# Changing a minibinder against thioredoxin

The binder covers an exposed strand of a Bacteroidota thioredoxin, along with the helices and loops that flank it. Hydrophobic side chains occupy the middle of this surface, and polar and charged ones surround them.

Target sequence: MDSKQQSFKDIISGDTPVVVDFFAEWCGPCKMMAPILKDFASQMGDRVRVLKIDVDKNPAAAQAYRIQSVPTLVIFQRGEVVWRQSGVVQKKQLEHVVNQLPRTYTQ

Starting binder, 68 residues: DKQSREFDKEAKKFIEEQRKKAKEEGKEFESILPFTIIDKKGDEWNVAMVTIRDGNNYYNAYLLVKKQ

The two are predicted to dock like this:
Amino acid sequence: MDSKQQSFKDIISGDTPVVVDFFAEWCGPCKMMAPILKDFASQMGDRVRVLKIDVDKNPAAAQAYRIQSVPTLVIFQRGEVVWRQSGVVQKKQLEHVVNQLPRTYTQ
Amino acid sequence: DKQSREFDKEAKKFIEEQRKKAKEEGKEFESILPFTIIDKKGDEWNVAMVTIRDGNNYYNAYLLVKKQ
């Protein structure tokens, strides 16, 4: 029931980091992120939320976060951008960044 | 067999239904946010989120379709 009431701002507003992959279908390197994010999401479990946003289907979001190239990875926590990087990002780097972020008492 | 074309078709239908419902109820259709989530099993889900304004309140309606 809560999923029907949640806005994108609500999605990124919690203590759990949200990792967003801004991509486009025309982007060859973006395809390399898919298996990386699949493994990352599996390994991290409830410690993160992982989303993918197609910049061609969501130009307003791409503009709002100043996405100038794809892929671009952005990590949000409590509604704020806490890290970003253009280009393909390794799983270990994503793990390292998330592990440096403030935590809730449950993780 | 492109699940993306089938999702886009379902999303268009869902969005139009939400526009009509909002108009009939005197509410404002605010925005659409399409995205994909990757769950903790590594499975991808296509999502269409529609935001509707009712006075000072907002709520969302979702279409979620698991990618095969």

The binder's first strand pairs with the target through backbone hydrogen bonds to target V50 and K52. Its second and third strands add contacts, several around target Q6, S7 and F8.

All structures and outcomes here are computed, not measured in an assay. Each mutant is made from the running best, initially the starting binder, and compared with it. Changes are always to the binder, and target residues are labeled as such.

## D39W and N60Y

Binder D39 grazes target A41, while binder N60 lies against target Q6 and S7 and hydrogen-bonds to the Q6 backbone. With both changes present, the binder's hold is predicted to loosen sharply. No reliable bound arrangement emerges. Tyrosine may fit poorly where the small amide sat, though the tryptophan could also be responsible.

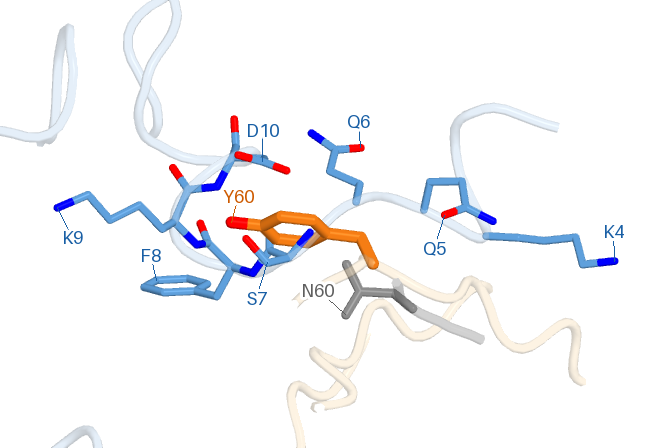
N60Y overlaid on the earlier pose near target Q6, S7 and D10, with the old side chain gray, the new one orange and target residues blue. Throughout, dashed lines are the polar contacts of just the one model drawn; only those that persist from model to model count as bonds in the text.

## K40Y and N60R

Binder K40, in a loop, rests on target G45 and forms a salt bridge with target D46; binder N60 bonds to target Q6. When this pair is modeled, the complex is greatly destabilized. The binder's placement becomes uncertain, perhaps partly because tyrosine cannot replace lysine's charge.

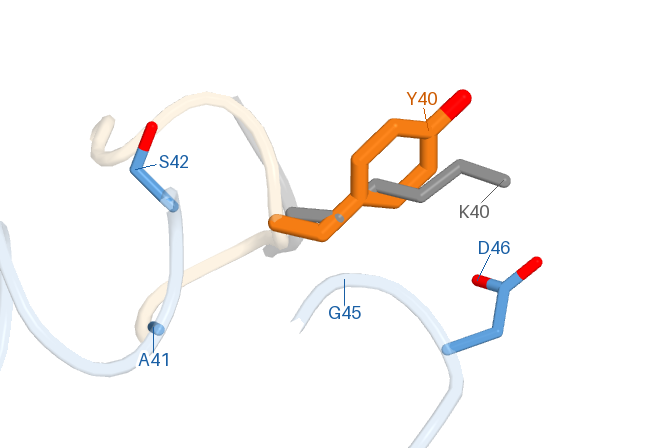
K40Y beside target G45 and D46.

## D8E and N60E

Binder D8, in the helix, just reaches target K57, and binder N60 sits at target Q6 and S7. As I read the prediction, these changes are a large loss for binding. There are no dependable new contacts to inspect, but a charged glutamate cannot donate a hydrogen bond as asparagine does, which may matter.

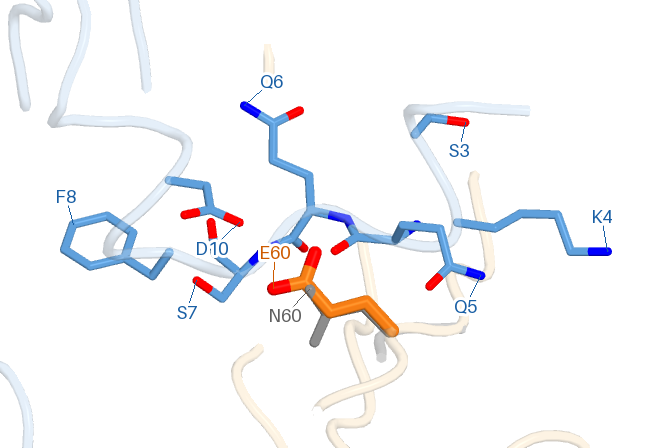
N60E overlaid on the earlier pose near target Q6, S7 and D10.

## P34E and G42D

Binder P34 touches target K57 and N58, with a backbone hydrogen bond to the latter; binder G42 skims target K38 and S42. Evaluated for binding, the pair gets a strongly unfavorable computed call. The binder has no clear position. Replacing proline and glycine alters backbone preferences, so either change might distort its sheet.

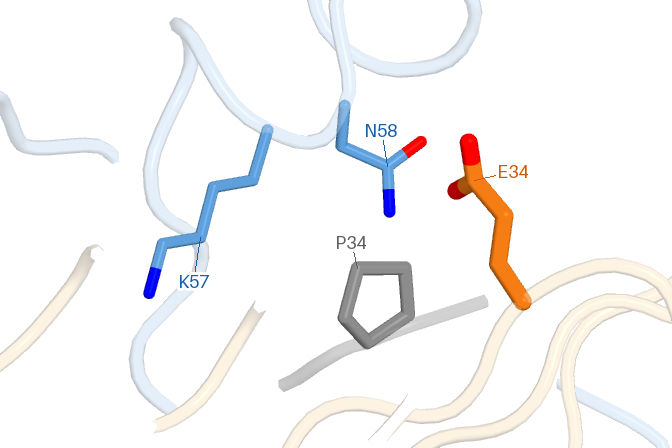
P34E overlaid on the earlier pose beside target K57 and N58.

## F35Y, I37S, I38L and D43P

Binder F35 contacts target I11 and L51, binder I37 also meets target L51, and binder I38 nestles among target L37, A41, V50 and K52. Binder D43 has no lasting contact. If these changes are introduced, the predicted verdict is severe impairment. No credible complex results. Added polarity on a hydrophobic face and a proline within a strand are both plausible causes.

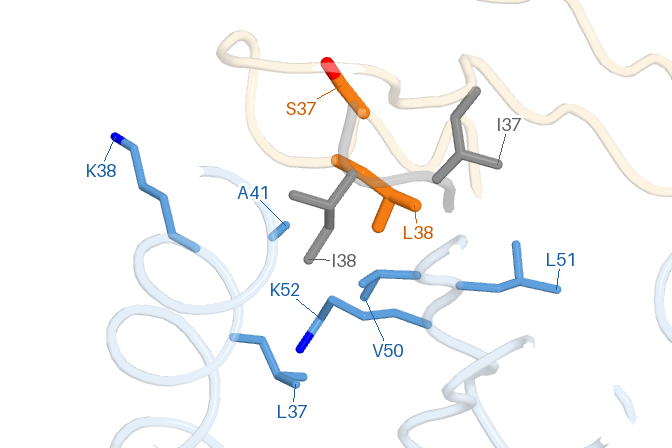
I38L and I37S near target L37, A41, V50 and L51.

## S4E, T36E, K40S and V65R

Binder T36 pairs its backbone with target K52, and binder K40 bridges to target D46; binder S4 and V65 make no consistent contact. With the running best as the baseline, this mutant lowers predicted affinity.

Binder E36 keeps the backbone bond and adds a salt bridge to target K52, and binder E4 brushes target K57. Binder S40 still touches target G45 but lacks the bridge, and binder L33 leaves target F8. These losses may outweigh the gains, which include contacts at target S3, Q6 and S7.

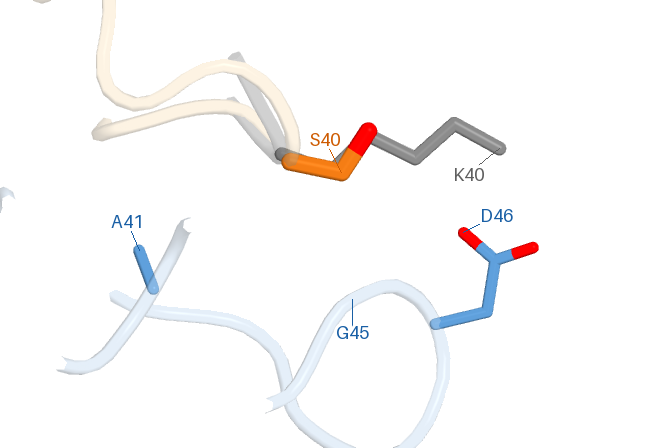
K40S near target A41, G45 and D46.

## I38M and D43N

Binder I38 sits between the target's strand and the helix bearing its L37 and A41, whereas binder D43 has no regular partner. Provided both changes are present, the binder's hold is expected to weaken greatly. The bound geometry is unresolved. Flexible methionine may fit less well, or losing D43 may disturb the binder itself.

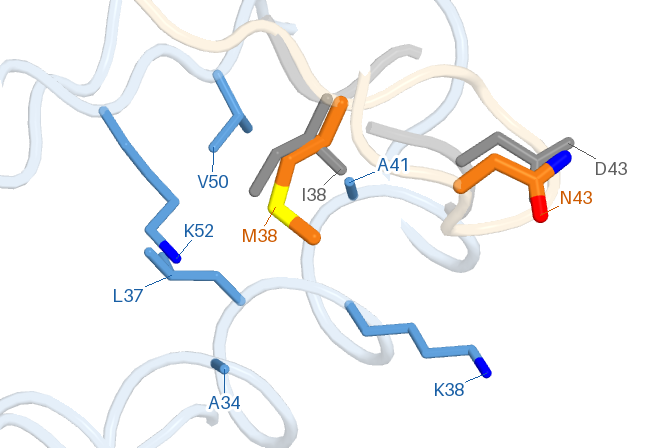
I38M and D43N with target L37, K38, A41 and V50.

## S4N and K40L

Binder S4 has no stable target contact, while binder K40 meets target G45 and D46. When these changes are modeled, the complex is badly destabilized. No trustworthy placement remains. Leucine cannot form the salt bridge, but the mutant containing K40S stays docked without it, so that loss is probably only part of the explanation.

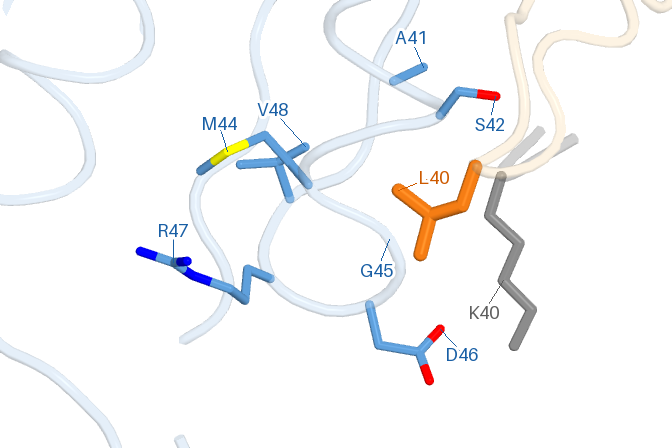
K40L overlaid on the earlier pose near target S42, G45 and D46.

## Q18E, I32V, N46D and K67R

Binder Q18, I32 and N46 have no persistent target contacts, and binder K67 lies near the like-charged target K52. The way I see it, this set is a predicted gain for binding, and it becomes the running best.

None of the new residues engages the target steadily. Arginine is still positive, but it no longer sits close to target K52. Reduced repulsion is therefore a possible reason, though no single change can take the credit.

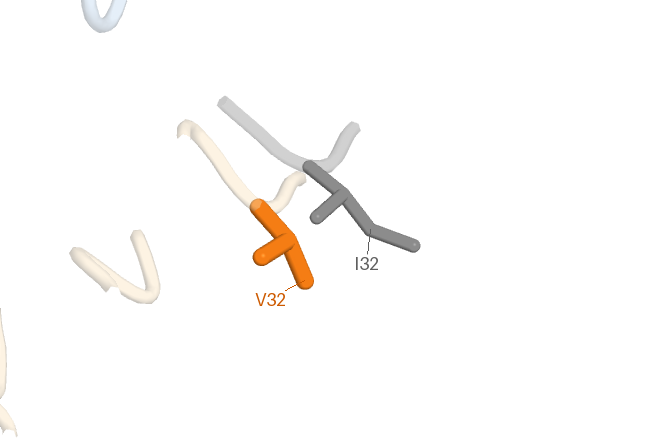
I32V, with no target residue near enough to draw.

## S4A, D8P, E30S and L33N

In the new running best, binder S4 hydrogen-bonds to target E25 and binder D8 bridges to target K57. Binder E30 grazes target S3, and binder L33 covers target S7 and F8. The computed call on these changes is strongly unfavorable. The binder cannot be placed reliably. Proline may disrupt the helix, and asparagine is probably a poor partner for an aromatic ring.

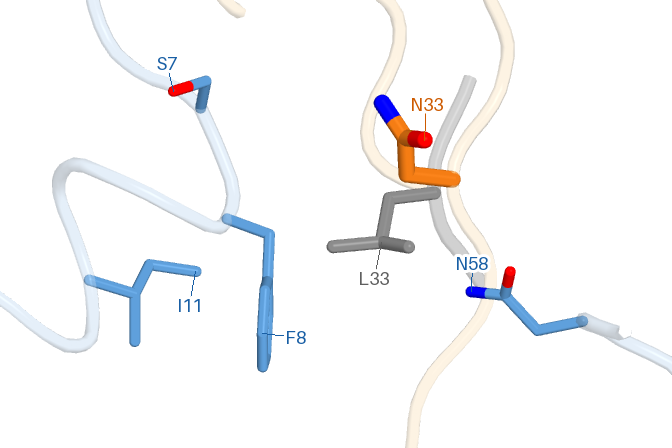
L33N among target S7, F8, I11 and N58.

## F35R and T36S

Binder F35 lies on target I11 and L51, and binder T36 pairs with target K52. If both changes are introduced, the expected result is severely impaired binding. The binder adopts a different pose, in which neither new residue keeps contact with the target. Charged arginine likely suits the hydrophobic patch poorly.

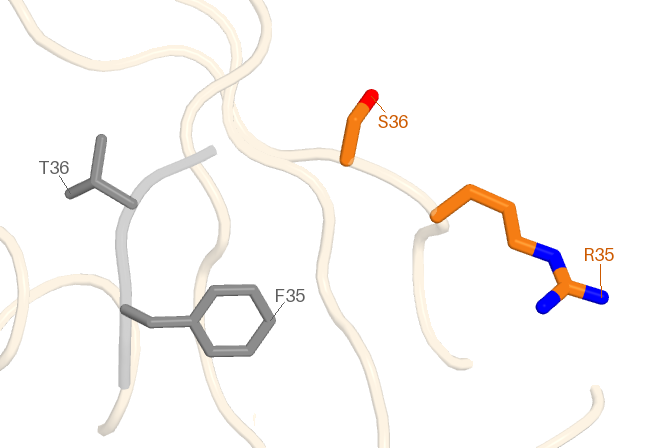
F35R and T36S, with the old binder overlaid on the new pose and no target residue near enough to draw.

## D8Q and F35V

Binder D8 pairs with the charge of target K57, and binder F35 spans target I11 and L51. Against the running best, these changes lower predicted affinity steeply. No convincing pose appears. Valine is hydrophobic but may be too short for the patch, and glutamine gives up the salt bridge.

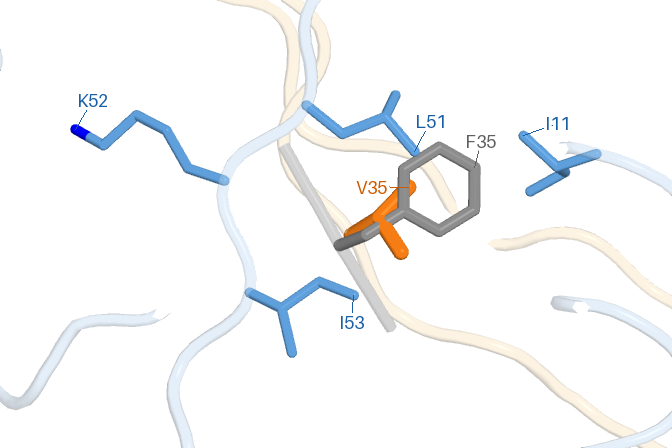
F35V near target I11 and L51.

## D8Y, T36N, D39E and K41L

Binder D8 and T36 engage target K57 and K52, respectively, while binder D39 and K41 lightly touch target A41 and S42. With these changes present, the binder's hold is predicted to loosen drastically. Its position is uncertain. The lost charge at binder position 8 and asparagine's weak preference for strands could both contribute.

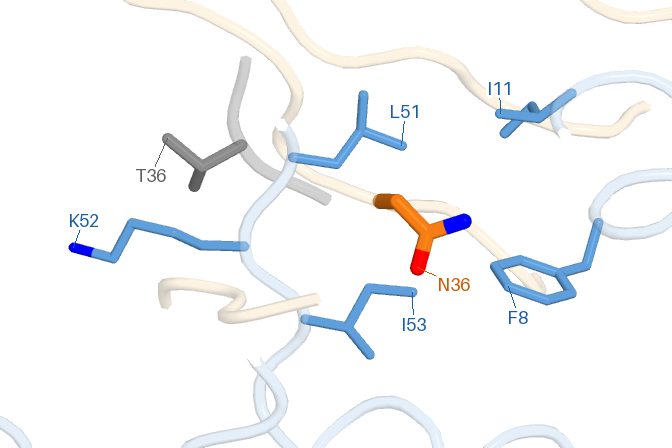
T36N overlaid on the earlier pose near target L51, K52 and I53.

## A61R and L64I

Binder A61 and L64 belong to the third strand, and neither has a lasting target contact. When the pair is modeled, the complex is stabilized, and both changes are carried forward. The new side chains also lack steady contacts, although binder P34 regains its contact with target K57. The effect may be indirect; the contacts do little to explain it.

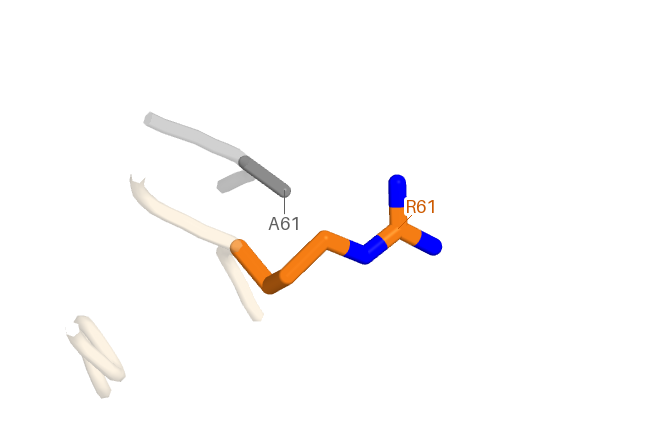
A61R, with no target residue within drawing range.

## E30R, I38A, K40A and Y58T

Binder E30 skims target K4, and binder Y58 leans on target Q6. Binder I38 contacts target L37, K38, A41, V50 and K52, while binder K40 reaches target S42, G45 and D46. I read this mutant as a heavy predicted loss for binding. It yields no well-defined complex, plausibly because the alanines remove both hydrophobic bulk and a salt bridge.

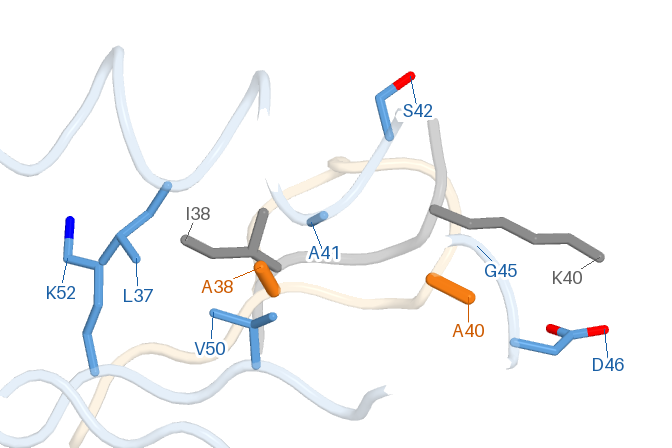
I38A and K40A overlaid on the earlier pose near target L37, A41, D46 and V50.

## P34I and V65I

Binder P34 rests against target K57, and binder V65 has no regular target partner. Evaluated for binding, the pair receives a favorable computed call and joins the running best.

Binder I34 makes a backbone hydrogen bond to target N58, which binder L33 now touches too. Binder S4 and S31 gain hydrogen bonds to target K57 and S7, respectively. Replacing proline with a strand-favoring residue may let this segment settle better, though V65I could contribute.

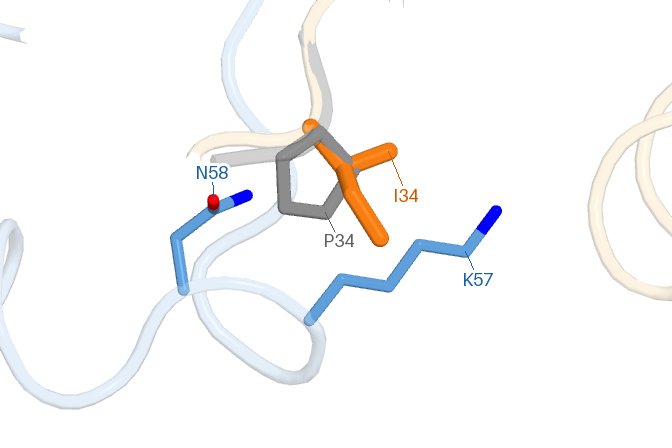
P34I beside target K57 and N58.

## T36E and E44I

Binder T36 lies against target K52 and pairs with its backbone; binder E44 forms salt bridges with target K38 and K52. If these changes are introduced, the predicted verdict is essentially no change, so the running best stands.

Binder E36 preserves threonine's contacts, and binder I44 touches target K38 without either bridge. Hydrogen bonds to target E25 and Q6 also disappear. Those interactions may be dispensable, or the changes may offset each other.

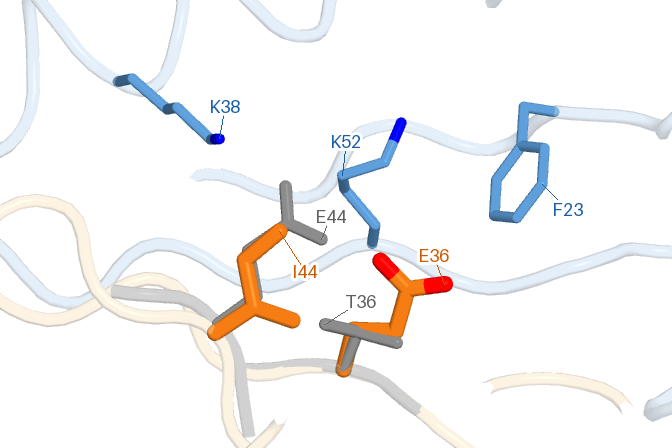
T36E and E44I near target F23, K38 and K52.

## S4Y, S31A, I38W and V50S

Binder S4 hydrogen-bonds to target E25 and K57, and binder S31 to target S7, which binder V50 grazes. Binder I38 occupies the site between target L37, A41 and V50. Relative to the running best, this mutant greatly lowers predicted affinity.

Binder W38 nevertheless keeps the old contacts and adds target L51, while binder Y4 trades its predecessor's hydrogen bonds for one to target D54. Bonds to target S7 and Q6 vanish, and binder R67 approaches the like-charged target K52. These costs may outweigh the extra packing.

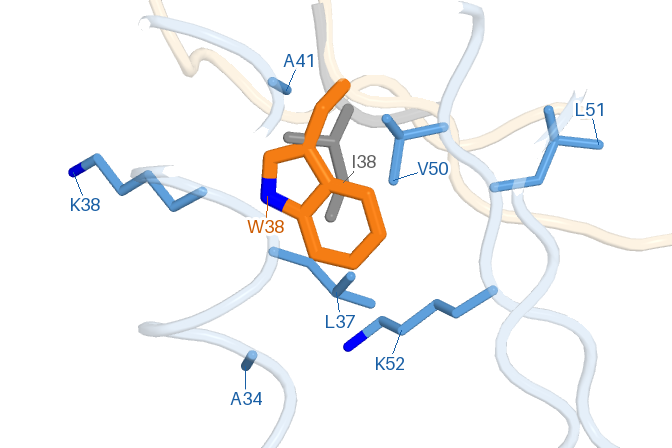
I38W among target L37, K38, A41, V50 and L51.

## T36I and I38Y

Binder T36 and I38 pair with the backbones of target K52 and V50, and I38 also meets target L37, K38 and A41. Provided both changes are present, the binder's hold is expected to stay about the same, and neither is kept.

Both new residues retain the old contacts. Binder D43 gains a salt bridge to target K38, while a few peripheral contacts lapse. The site evidently can take an aromatic ring, at least alongside T36I.

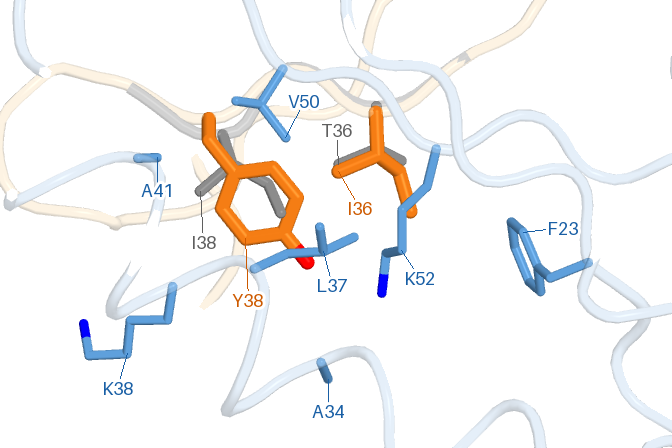
I38Y and T36I near target L37, K38, V50 and K52.

## The best design and what this target wants

The overall best is the mutant that adds P34I and V65I to the earlier Q18E, I32V, N46D, K67R, A61R and L64I. It is predicted to bind far better than the start, with a confidently modeled interface.

Final sequence: DKQSREFDKEAKKFIEEERKKAKEEGKEFESVLIFTIIDKKGDEWDVAMVTIRDGNNYYNRYLIIKRQ

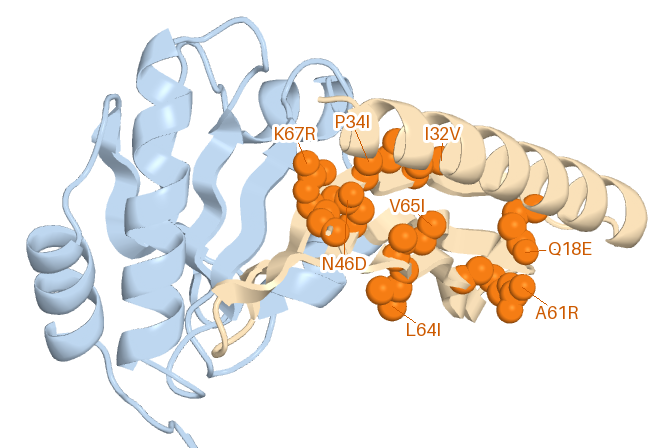
The final complex, with the target pale blue, the binder pale orange and side chains that differ from the start as orange spheres.

The predictions favor a binder strand paired with target V50 and K52 and a large hydrophobic residue, binder F35, over target I11 and L51. Binder position 38 suits isoleucine or, alongside T36I, tyrosine; leucine, methionine, alanine and tryptophan appear there only in much poorer mutants. Binder position 36 bonds through its backbone and can accept glutamate or isoleucine. Nearby, the favored design has hydrophobic L33 against target F8 and strand-forming I34 beside target N58.

Around this center, the predictions favor complementary polar partners: positive binder K40 for target D46, negative binder D8 for target K57, and small hydrogen-bonding binder S4 and N60 for target E25 and D10, respectively.

They argue against putting charge on the hydrophobic patch, shrinking the central side chains, adding proline to helices or strands, and placing positive charge near target K52. Because every mutant combines changes, these preferences are inferences. The predicted gains all leave the central side chains intact and alter positions beside or away from them.